# Fitting a nanobody to a site of charges and aromatic rings

A surface that mixes charged groups with aromatic rings makes competing demands on a binder. Nonpolar patches reward being covered, but any charge buried along the way loses its water and needs a new partner. The site here, on an AraC family transcriptional regulator from an unclassified Marinobacter, posed that problem for a 124-residue nanobody. All structures and outcomes below were computed, and none was tested experimentally.

Target sequence, possibly one domain of the protein: MLLLLIQLLHERHGQKLNLDRRVSAAKQFLDDNFHRKITTMELSALAHLSTRQLNDLFRNQVGMTPHQYLTELRMKESWRLLEQSDLNIQRIADAVGYASLSSFSDRFARHFGKSPRYFRRKPE

Starting nanobody: QVQLQESGGGLVQAGGSLRLSCAASGRAFFLYASGWFRQAPGKEREFVAAISAGGDATYDADSVKGRFAISRDNAKNTVYLQMNSLKPEDTAVYYCAANDPLNLRLSEEGAAYWGQGTQVTVSS

The predicted pose of the binder on its target:
């Protein structure tokens, strides 16, 4: 069952998005640009808020800061690439916006409990 | 395909502590945000706390902020709720839930998976 997808569609269709327009803009920007370096300055400028104001408002409506959201988004996408592609781990790190393979691998292991190489060596 | 099982409930004196566990089985629990809801007799089920898939972001209901701490260990497929300074008002059945990893503002209607609940009773 695709309950997570159904929930997302339900939140968009049945209850209308209650996100502040500035939060929505920042969220969309993160969704579209997570593959590259994103600075706090460009997010703040996009939202017309200070970094503090954006972090507070975004956390209030999404439950996490923009940086935390970006990390979750990158890790979700890295898992998808690891499962659904033949890209090597360096290419996956590049594709989700990490400049350093070691930084990517460390974050991935913290997030998923094991390194990317571990999951590539388990063929299931 | 995720099955959730709560444990750690029981009877405790006011001011005491309990730690709830939510053990997950099935594929890829680490892909989901997770959280706790509770339902007291005669009341609607209410949100308690949520944690991001990676474990770095948490979001707590105001009624438990500063007293409860949610955490997770993705290597063990387990989410925890440490409950301190318990009050009689915390008496309820506590349910573990799992949901979309990109929004910690969990809703009862949006949760993809639920456990069966564990009773917490706080005596005065």
């Amino acid at each position: 069952m695709l309950l997570l997808l159904i929930q997302l569609l339900h939140e968009r269709h049945g209850q209308k998005l209650n996100l502040d327009r500035r939060v929505s803009a920042a969220k969309q920007f993160l969704d579209d640009n997570f593959h590259r370096k994103i600075t706090t300055m460009e997010l703040s400028a996009l939202a017309h808020l200070s970094t503090r104001q954006l972090n507070d408002l975004f956390r209030n409506q999404v439950g996490m800061t923009p940086h935390q959201y970006l990390t979750e988004l990158r890790m979700k996408e890295s898992w998808r690439l690891l499962e659904q592609s033949d890209l090597n781990i360096q290419r996956i790190a590049d594709a989700v916006g990490y400049a350093s393979l070691s930084s990517f691998s460390d974050r991935f292991a913290r997030h998923f409990g094991k390194s990317p190489r571990y999951f590539r060596r388990k063929p299931e | 395909q995720v099955q959730l099982q709560e444990s750690g409930g029981g009877l405790v004196q006011a001011g005491g502590s309990l730690r709830l566990s939510c053990a997950a089985s099935g594929r890829a629990f680490f892909l989901y945000a997770s959280g706790w809801f509770r339902q007291a007799p005669g009341k609607e089920r209410e949100f308690v706390a949520a944690i991001s898939a990676g474990g770095d972001a948490t979001y707590d209901a105001d009624s438990v902020k500063g007293r409860f701490a949610i955490s997770r260990d993705n290597a063990k497929n387990t989410v925890y709720l440490q409950m301190n300074s318990l009050k009689p008002e915390d008496t309820a059945v506590y349910y573990c839930a799992a949901n979309d990893p990109l929004n910690l503002r969990l809703s009862e209607e949006g949760a993809a998976y639920w456990g069966q609940g564990t009773q917490v009773t706080v005596s005065s």

Numbering runs sequentially along each chain rather than by an antibody scheme. Every substitution was in the nanobody, and each mutant was compared with the parent sequence, meaning the best design up to that point.

At the start, the binder's CDR1 loop lay on the target's aromatic Trp79, Phe112 and Phe119. CDR2 met target Gln68, Glu72 and Arg107, while CDR3 reached from target Asn60 to Lys76.

## CDR3 and the neighboring CDR2 loop

The first mutant, p.Ala112Pro, changed a CDR3 alanine that had no lasting contact with the target. Predicted binding was weaker. Proline made no contact either, so the cost may have come from constraining the loop's backbone.

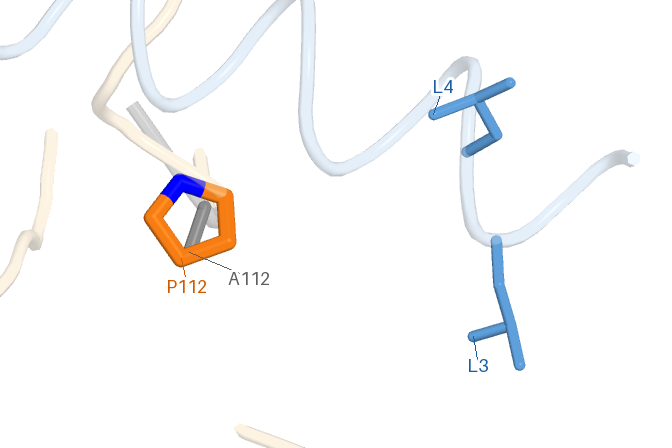
Binder p.Ala112Pro with target Leu3 and Leu4, showing the old side chain in gray, the new one in orange and target residues in blue. Each close-up shows one of several predicted models, with close polar atoms joined by dashes; the discussion ignores those that don't recur across predictions.

Next, p.Gly54Ser replaced a CDR2 glycine whose backbone hydrogen-bonded to target Glu72, and p.Asp100Tyr replaced a CDR3 aspartate that grazed target Lys76. The mutant underperformed badly in silico. No reliable binding position emerged, and either larger side chain could have caused crowding.

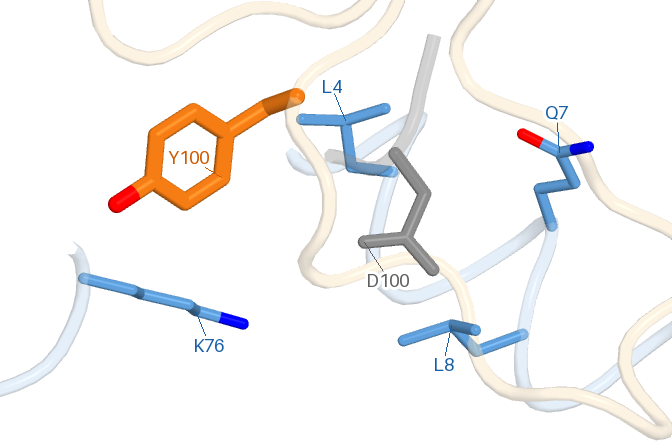
Binder p.Asp100Tyr overlaid on the parent's pose, with target Leu4, Gln7, Leu8 and Lys76.

In CDR3, p.Ser107Arg altered a serine with no steady partner on the target. This was a better predicted binder and became the parent sequence. The arginine found no steady partner either, but binder Asn103 now rested against target Val62, suggesting an indirect effect on the loop.

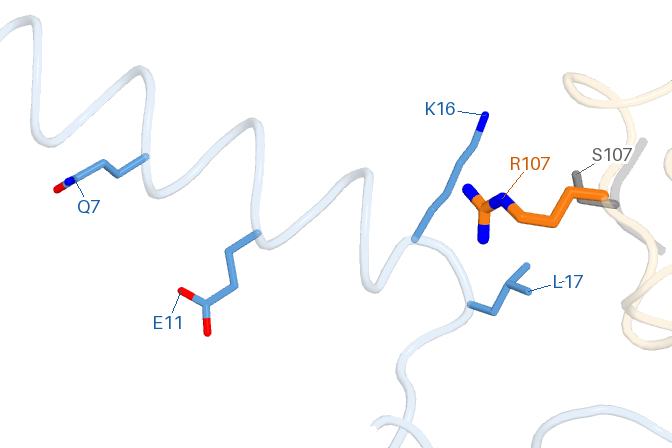
Binder p.Ser107Arg with target Gln7, Glu11, Lys16 and Leu17.

The substitution p.Gly110Asp put a charge at another CDR3 position that made no regular contact. Predicted binding was essentially unchanged, and the parent stayed. The aspartate also remained unengaged.

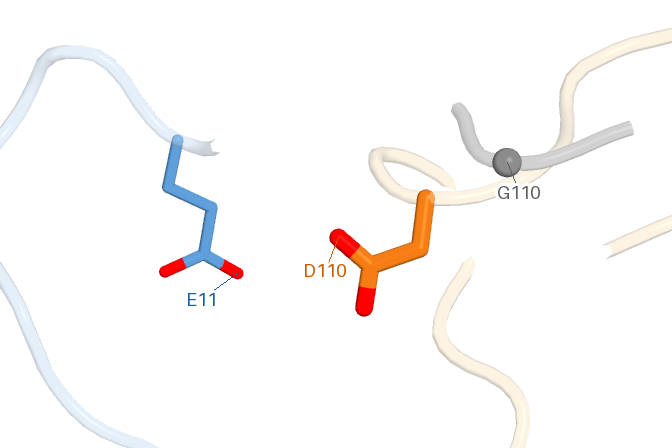
Binder p.Gly110Asp with target Glu11.

Binder Ser52 in CDR2 nestled against target Glu72 and hydrogen-bonded to it, while binder Asn103 touched target Val62. Combining p.Ser52His with p.Asn103Trp gave a much poorer predicted binder. The complex could not be modelled with confidence, perhaps because one or both rings needed more room than was available.

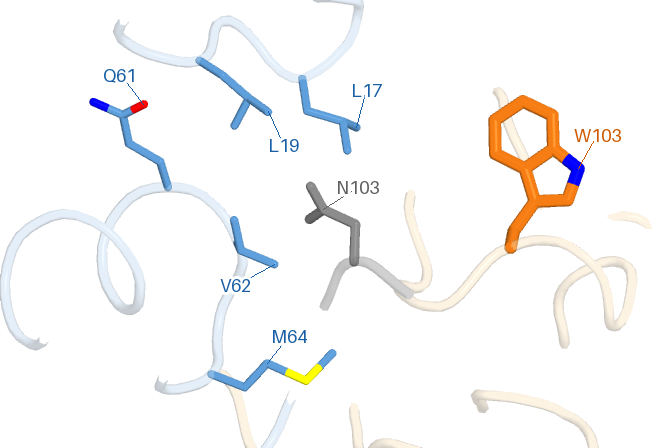
Binder p.Asn103Trp overlaid on the parent's pose, with target Leu17, Leu19, Gln61, Val62 and Met64.

Another mutant removed that serine's side chain with p.Ser52Gly, alongside p.Arg105Val and p.Glu109Lys in CDR3. Binder Arg105 had hydrogen-bonded to the backbone of target Asn60 and lain along Gln61 and Val62, whereas binder Glu109 had no stable contact. Predicted binding was far weaker. Both side-chain hydrogen bonds disappeared and the nanobody shifted, with its Leu104 taking over from Leu102 against target Tyr69 and Leu73. The lost polar anchors were a plausible cause.

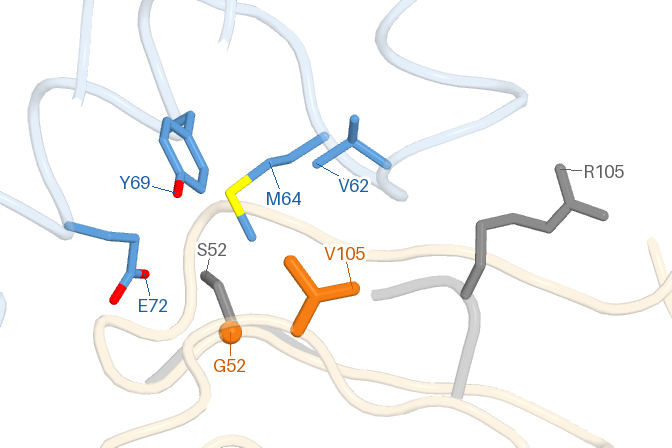
Binder p.Arg105Val and p.Ser52Gly, with the parent overlaid on the new pose beside target Val62, Met64, Tyr69 and Glu72.

## CDR1 and the aromatic patch

In CDR1, p.Phe30Gly removed a ring that sat on target Trp79 and Phe112, and p.Gly110Asp came with it. The pair outperformed the parent in silico, and both were carried forward. The nanobody shifted, and the backbone of its Gly30 hydrogen-bonded to target His111. Binder Ala28 settled on target Trp79, and binder Arg27 bonded to the backbone of target Phe119 and Lys122, although some CDR2 packing was lost. Since p.Gly110Asp alone had been neutral, the glycine probably drove the gain by letting CDR1 reseat itself.

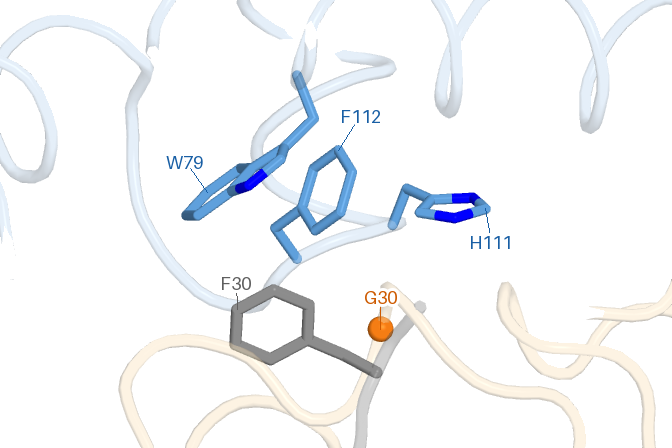
Binder p.Phe30Gly with target Trp79, His111 and Phe112.

Then came p.Leu31Asn, p.Asp100Glu and p.Leu104Asn. Binder Leu31 had covered target Trp79 and Phe112, and binder Asp100 formed a salt bridge with target Lys76. Binder Leu104 touched target Gly63 and shared a backbone hydrogen bond with Val62. Predicted binding became much weaker, and no dependable pose was found. Making the leucines polar may have sacrificed hydrophobic packing, though the longer acid could also have contributed.

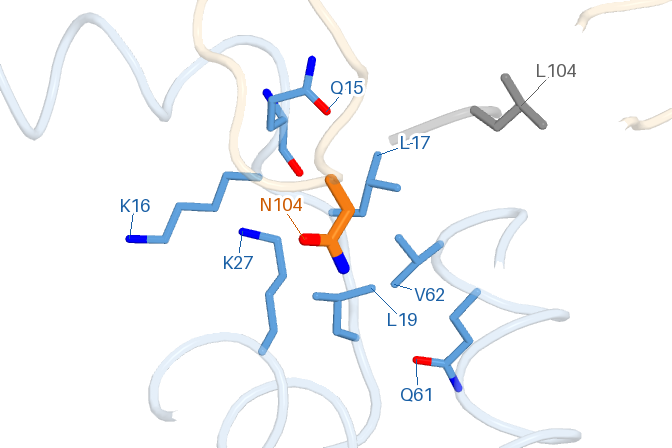
Binder p.Leu104Asn overlaid on the parent's pose, with target residues including Leu17, Leu19, Gln61 and Val62.

## CDR2 around the target's Glu72

The CDR2 substitution p.Ala53Gly trimmed a residue that only brushed target Glu72 and His111. It arrived with p.Pro101Met and p.Glu108Pro, at CDR3 positions lacking steady contacts. The result was a better predicted binder, and all three entered the parent sequence.

The backbone of binder Gly53 now hydrogen-bonded to target Glu72, while neither new CDR3 residue engaged the target. Binder Leu31 gained a backbone bond to target Lys76, and binder Asp100 lost its salt bridge there. Removing a methyl group may have let the backbone approach the carboxylate, but that substitution was not tested alone.

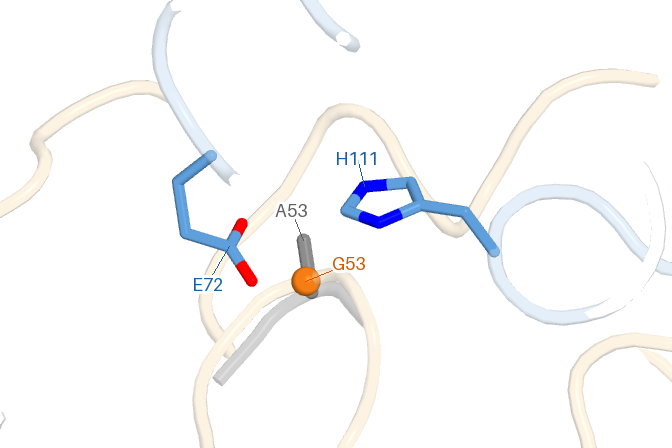
Binder p.Ala53Gly with target Glu72 and His111.

With p.Ser52Thr, p.Gly53His and p.Leu104Ile, a mutant changed two hydrogen-bond partners of target Glu72 and the leucine lying on target Gly63 and Met64. It underperformed by a wide margin in silico. Both Glu72 bonds vanished, as did the backbone bond from binder position 104 to target Val62. Binder Asp56 also ended up near Glu72, so that charge probably met repulsion just as it lost partners.

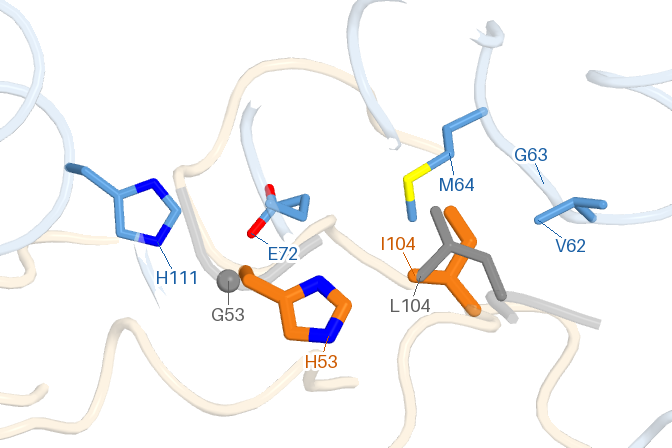
Binder p.Leu104Ile and p.Gly53His with target Val62, Gly63, Met64, Glu72 and His111.

The substitution p.Ser52His returned, again replacing the hydroxyl bonded to target Glu72, now with p.Gly55Asn at a glycine that skimmed the same glutamate. Predicted binding was far weaker, with no trustworthy placement of the nanobody. Histidine 52 was the binder change shared with an earlier large loss, making it the likelier cause.

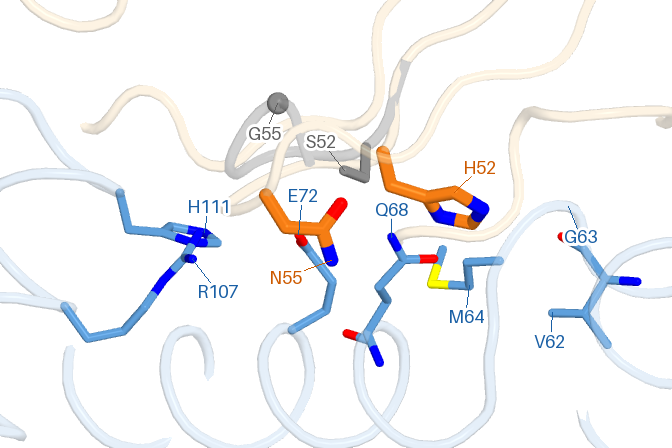
Binder p.Ser52His and p.Gly55Asn overlaid on the parent's pose, with target residues including Gln68, Glu72 and Arg107.

## Where CDR1 and CDR2 meet the target's His111

The reversions p.Gly30Phe and p.Gly53Ala changed glycines whose backbones bonded to target His111 and Glu72, respectively. They were joined by p.Ala28Gly, at the alanine on target Trp79. This mutant was a poorer predicted binder. The phenylalanine regained its aromatic contacts, but both backbone bonds were lost, binder position 28 disengaged, and binder Arg27 left target Trp79, Phe119 and Lys122. The ring's packing apparently could not make up the difference.

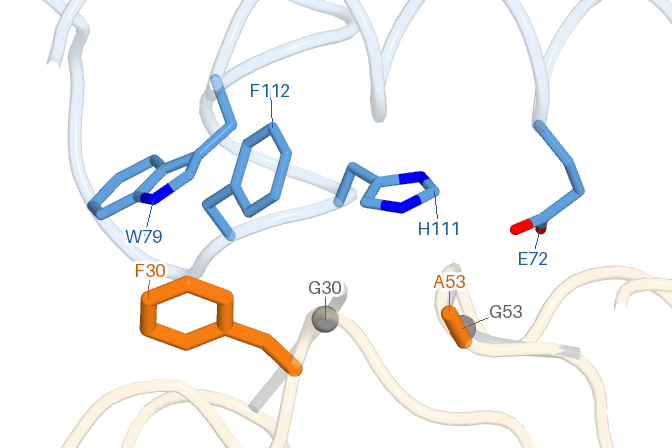
Binder p.Gly30Phe and p.Gly53Ala with target Glu72, Trp79, His111 and Phe112.

Next were p.Gly30Gln, p.Ser52Trp and p.Tyr59Asn, at residues that had contacted target His111, Glu72 and Gly63, respectively. The mutant underperformed severely in silico and had no convincing pose. Tryptophan in place of a snug serine was a likely obstacle, but the three effects could not be separated.

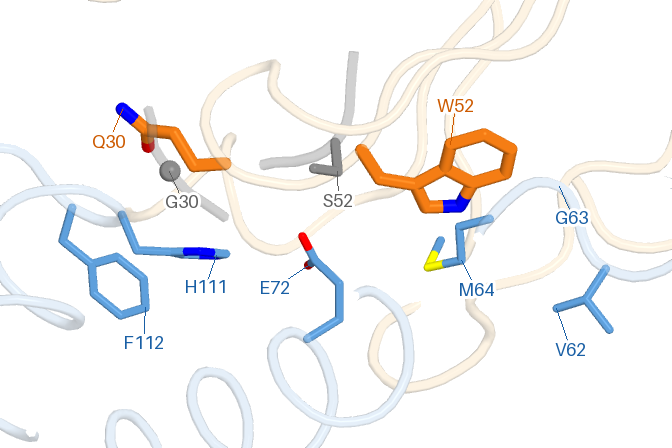
Binder p.Ser52Trp and p.Gly30Gln with target residues including Glu72, His111 and Phe112.

On its own, p.Gly30Asn added a polar side chain to the residue whose backbone bonded to target His111. Predicted binding was weaker. The asparagine kept that bond, added another to the histidine's backbone and touched target Phe112. However, binder Arg27 lost contact with target Phe119, Lys122 and Pro123. Like phenylalanine, asparagine seemed to gain locally while disturbing how the rest of CDR1 sat.

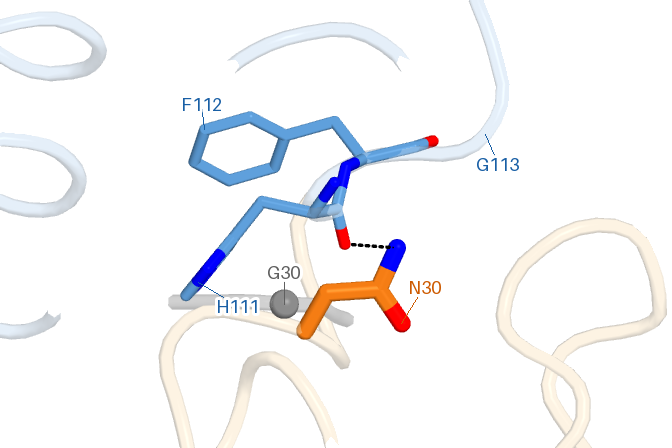
Binder p.Gly30Asn with target His111, Phe112 and Gly113.

Another single substitution, p.Gly54Pro, changed a glycine that hydrogen-bonded through its backbone to target Glu72. It made a far poorer predicted binder. Proline pressed against target Glu72 and His111, but it has no backbone NH to donate, and the bond was gone. Binder Asp56 again lay close to the glutamate. Lost bonding, repulsion and a restricted backbone probably all counted.

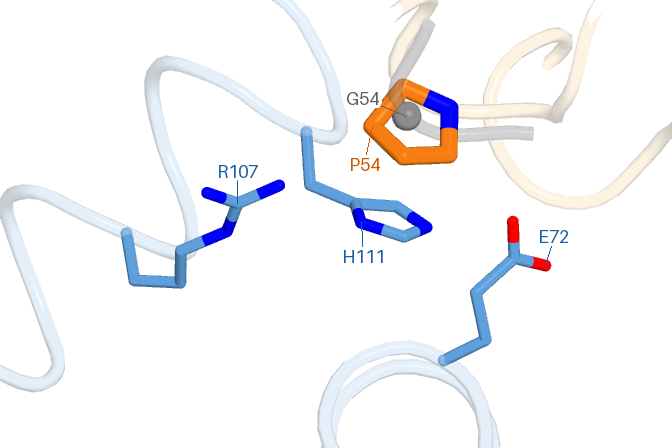
Binder p.Gly54Pro with target Glu72, Arg107 and His111.

The pair p.Gly53Glu and p.Leu104Phe replaced a backbone partner of target Glu72 and the leucine against target Val62, Gly63 and Met64. Predicted binding was much weaker. The nanobody moved, its phenylalanine found no stable contact, and its new glutamate lay near target Glu72. Charge repulsion and a poorly fitting ring were both plausible causes.

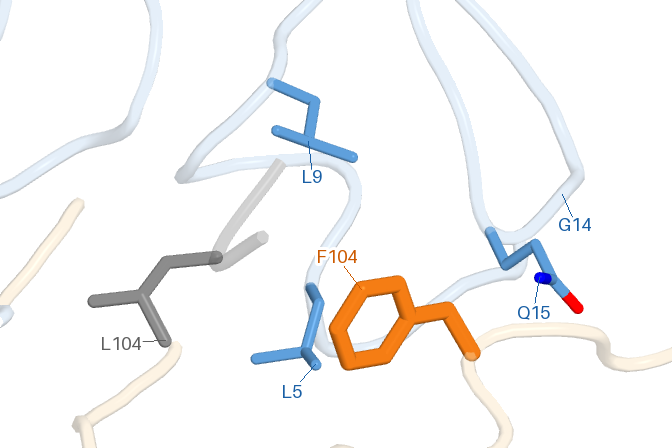
Binder p.Leu104Phe, with the parent overlaid on the new pose beside target Leu5, Leu9, Gly14 and Gln15.

## The edges of the site

One mutant combined p.Arg27Asn, p.Leu31Tyr and p.Arg105Gln. Binder Arg27 had stretched across target Trp79, Phe119 and the tail from Lys122 to Glu124. Binder Leu31 touched target Lys76, Trp79 and Phe112, and binder Arg105 met target Asn60 and Gln61. The mutant performed about as well as the parent in silico and was not adopted.

The asparagine kept only the aromatic contacts, the tyrosine held target Lys76 and Trp79, and the glutamine bonded to the backbone of target Asn60 and Gln61. Binder Ala28 also reached target Phe112, and binder Gly54 bonded to target His111. These gains may have offset the lost tail contacts.

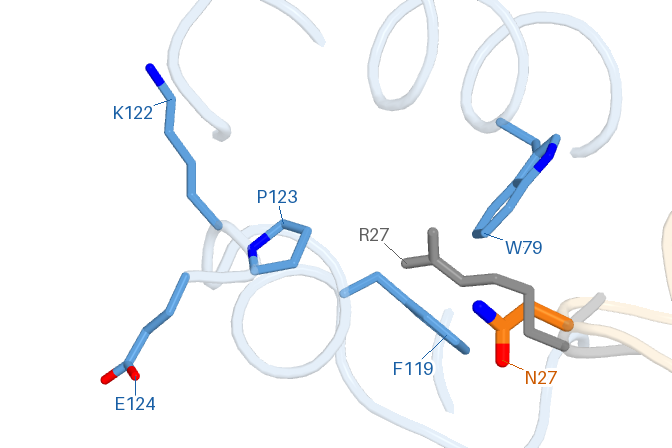
Binder p.Arg27Asn with target Trp79, Phe119, Lys122, Pro123 and Glu124.

In the mutant carrying p.Ala57Thr, p.Met101Thr and p.Asn103Trp, the old alanine had touched target Met64, and the methionine had no steady contact. The asparagine had bonded to the backbone of target Gln61 and rested on Val62. This combination underperformed in silico. Binder Thr57 gained a hydrogen bond to target Gln68, and the tryptophan lay on target Lys27 and Val62. But the Gln61 bond disappeared, along with backbone bonds from binder Leu31 and Asp56, and those losses may have outweighed the gains.

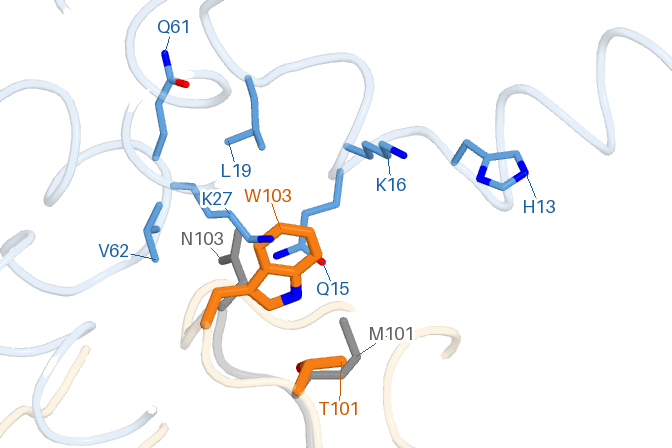
Binder p.Asn103Trp and p.Met101Thr with target residues including Lys27, Gln61 and Val62.

## The whole interface

The best design carried p.Phe30Gly, p.Ala53Gly, p.Pro101Met, p.Ser107Arg, p.Glu108Pro and p.Gly110Asp. It was a far better predicted binder than the starting nanobody, with a confidently modelled interface.

Final sequence: QVQLQESGGGLVQAGGSLRLSCAASGRAFGLYASGWFRQAPGKEREFVAAISGGGDATYDADSVKGRFAISRDNAKNTVYLQMNSLKPEDTAVYYCAANDMLNLRLRPEDAAYWGQGTQVTVSS

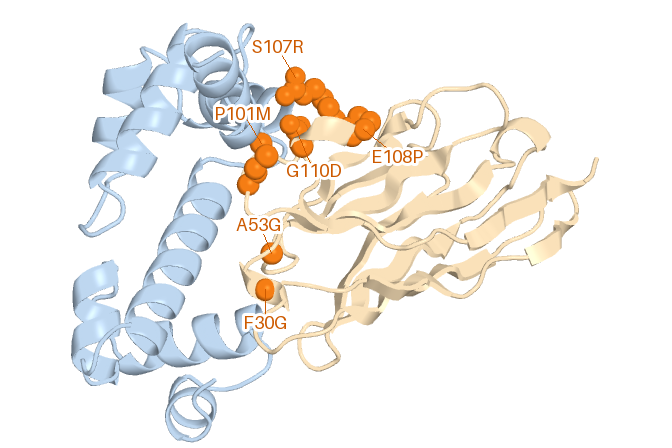
The final complex, with the target in pale blue, the binder in pale orange and side chains that differ from the start as orange spheres.

The predictions favored a compact CDR2 around target Glu72, with binder Ser52 offering a hydroxyl and Gly53 and Gly54 offering backbone hydrogen bonds. Binder Asp56 was well placed against target Gln68 and Arg107. In CDR1, they favored glycine at 30 beside target His111, with Ala28 and a leucine or possibly tyrosine at 31 covering target Trp79.

In CDR3, the favored arrangement put binder Leu102 on target Tyr69 and Leu73, and binder Leu104 along target Val62 to Met64. Hydrogen-bonding side chains at binder positions 103 and 105 suited the backbone of target Asn60 and Gln61.

Although much of the evidence came from combined substitutions, the predictions argued against replacing binder Ser52 or Leu104, adding a side chain at binder position 30, or placing proline at 54 or 112. Above all, they favored surrounding target Glu72 with small hydrogen-bond donors and keeping bulk and negative charge away from it.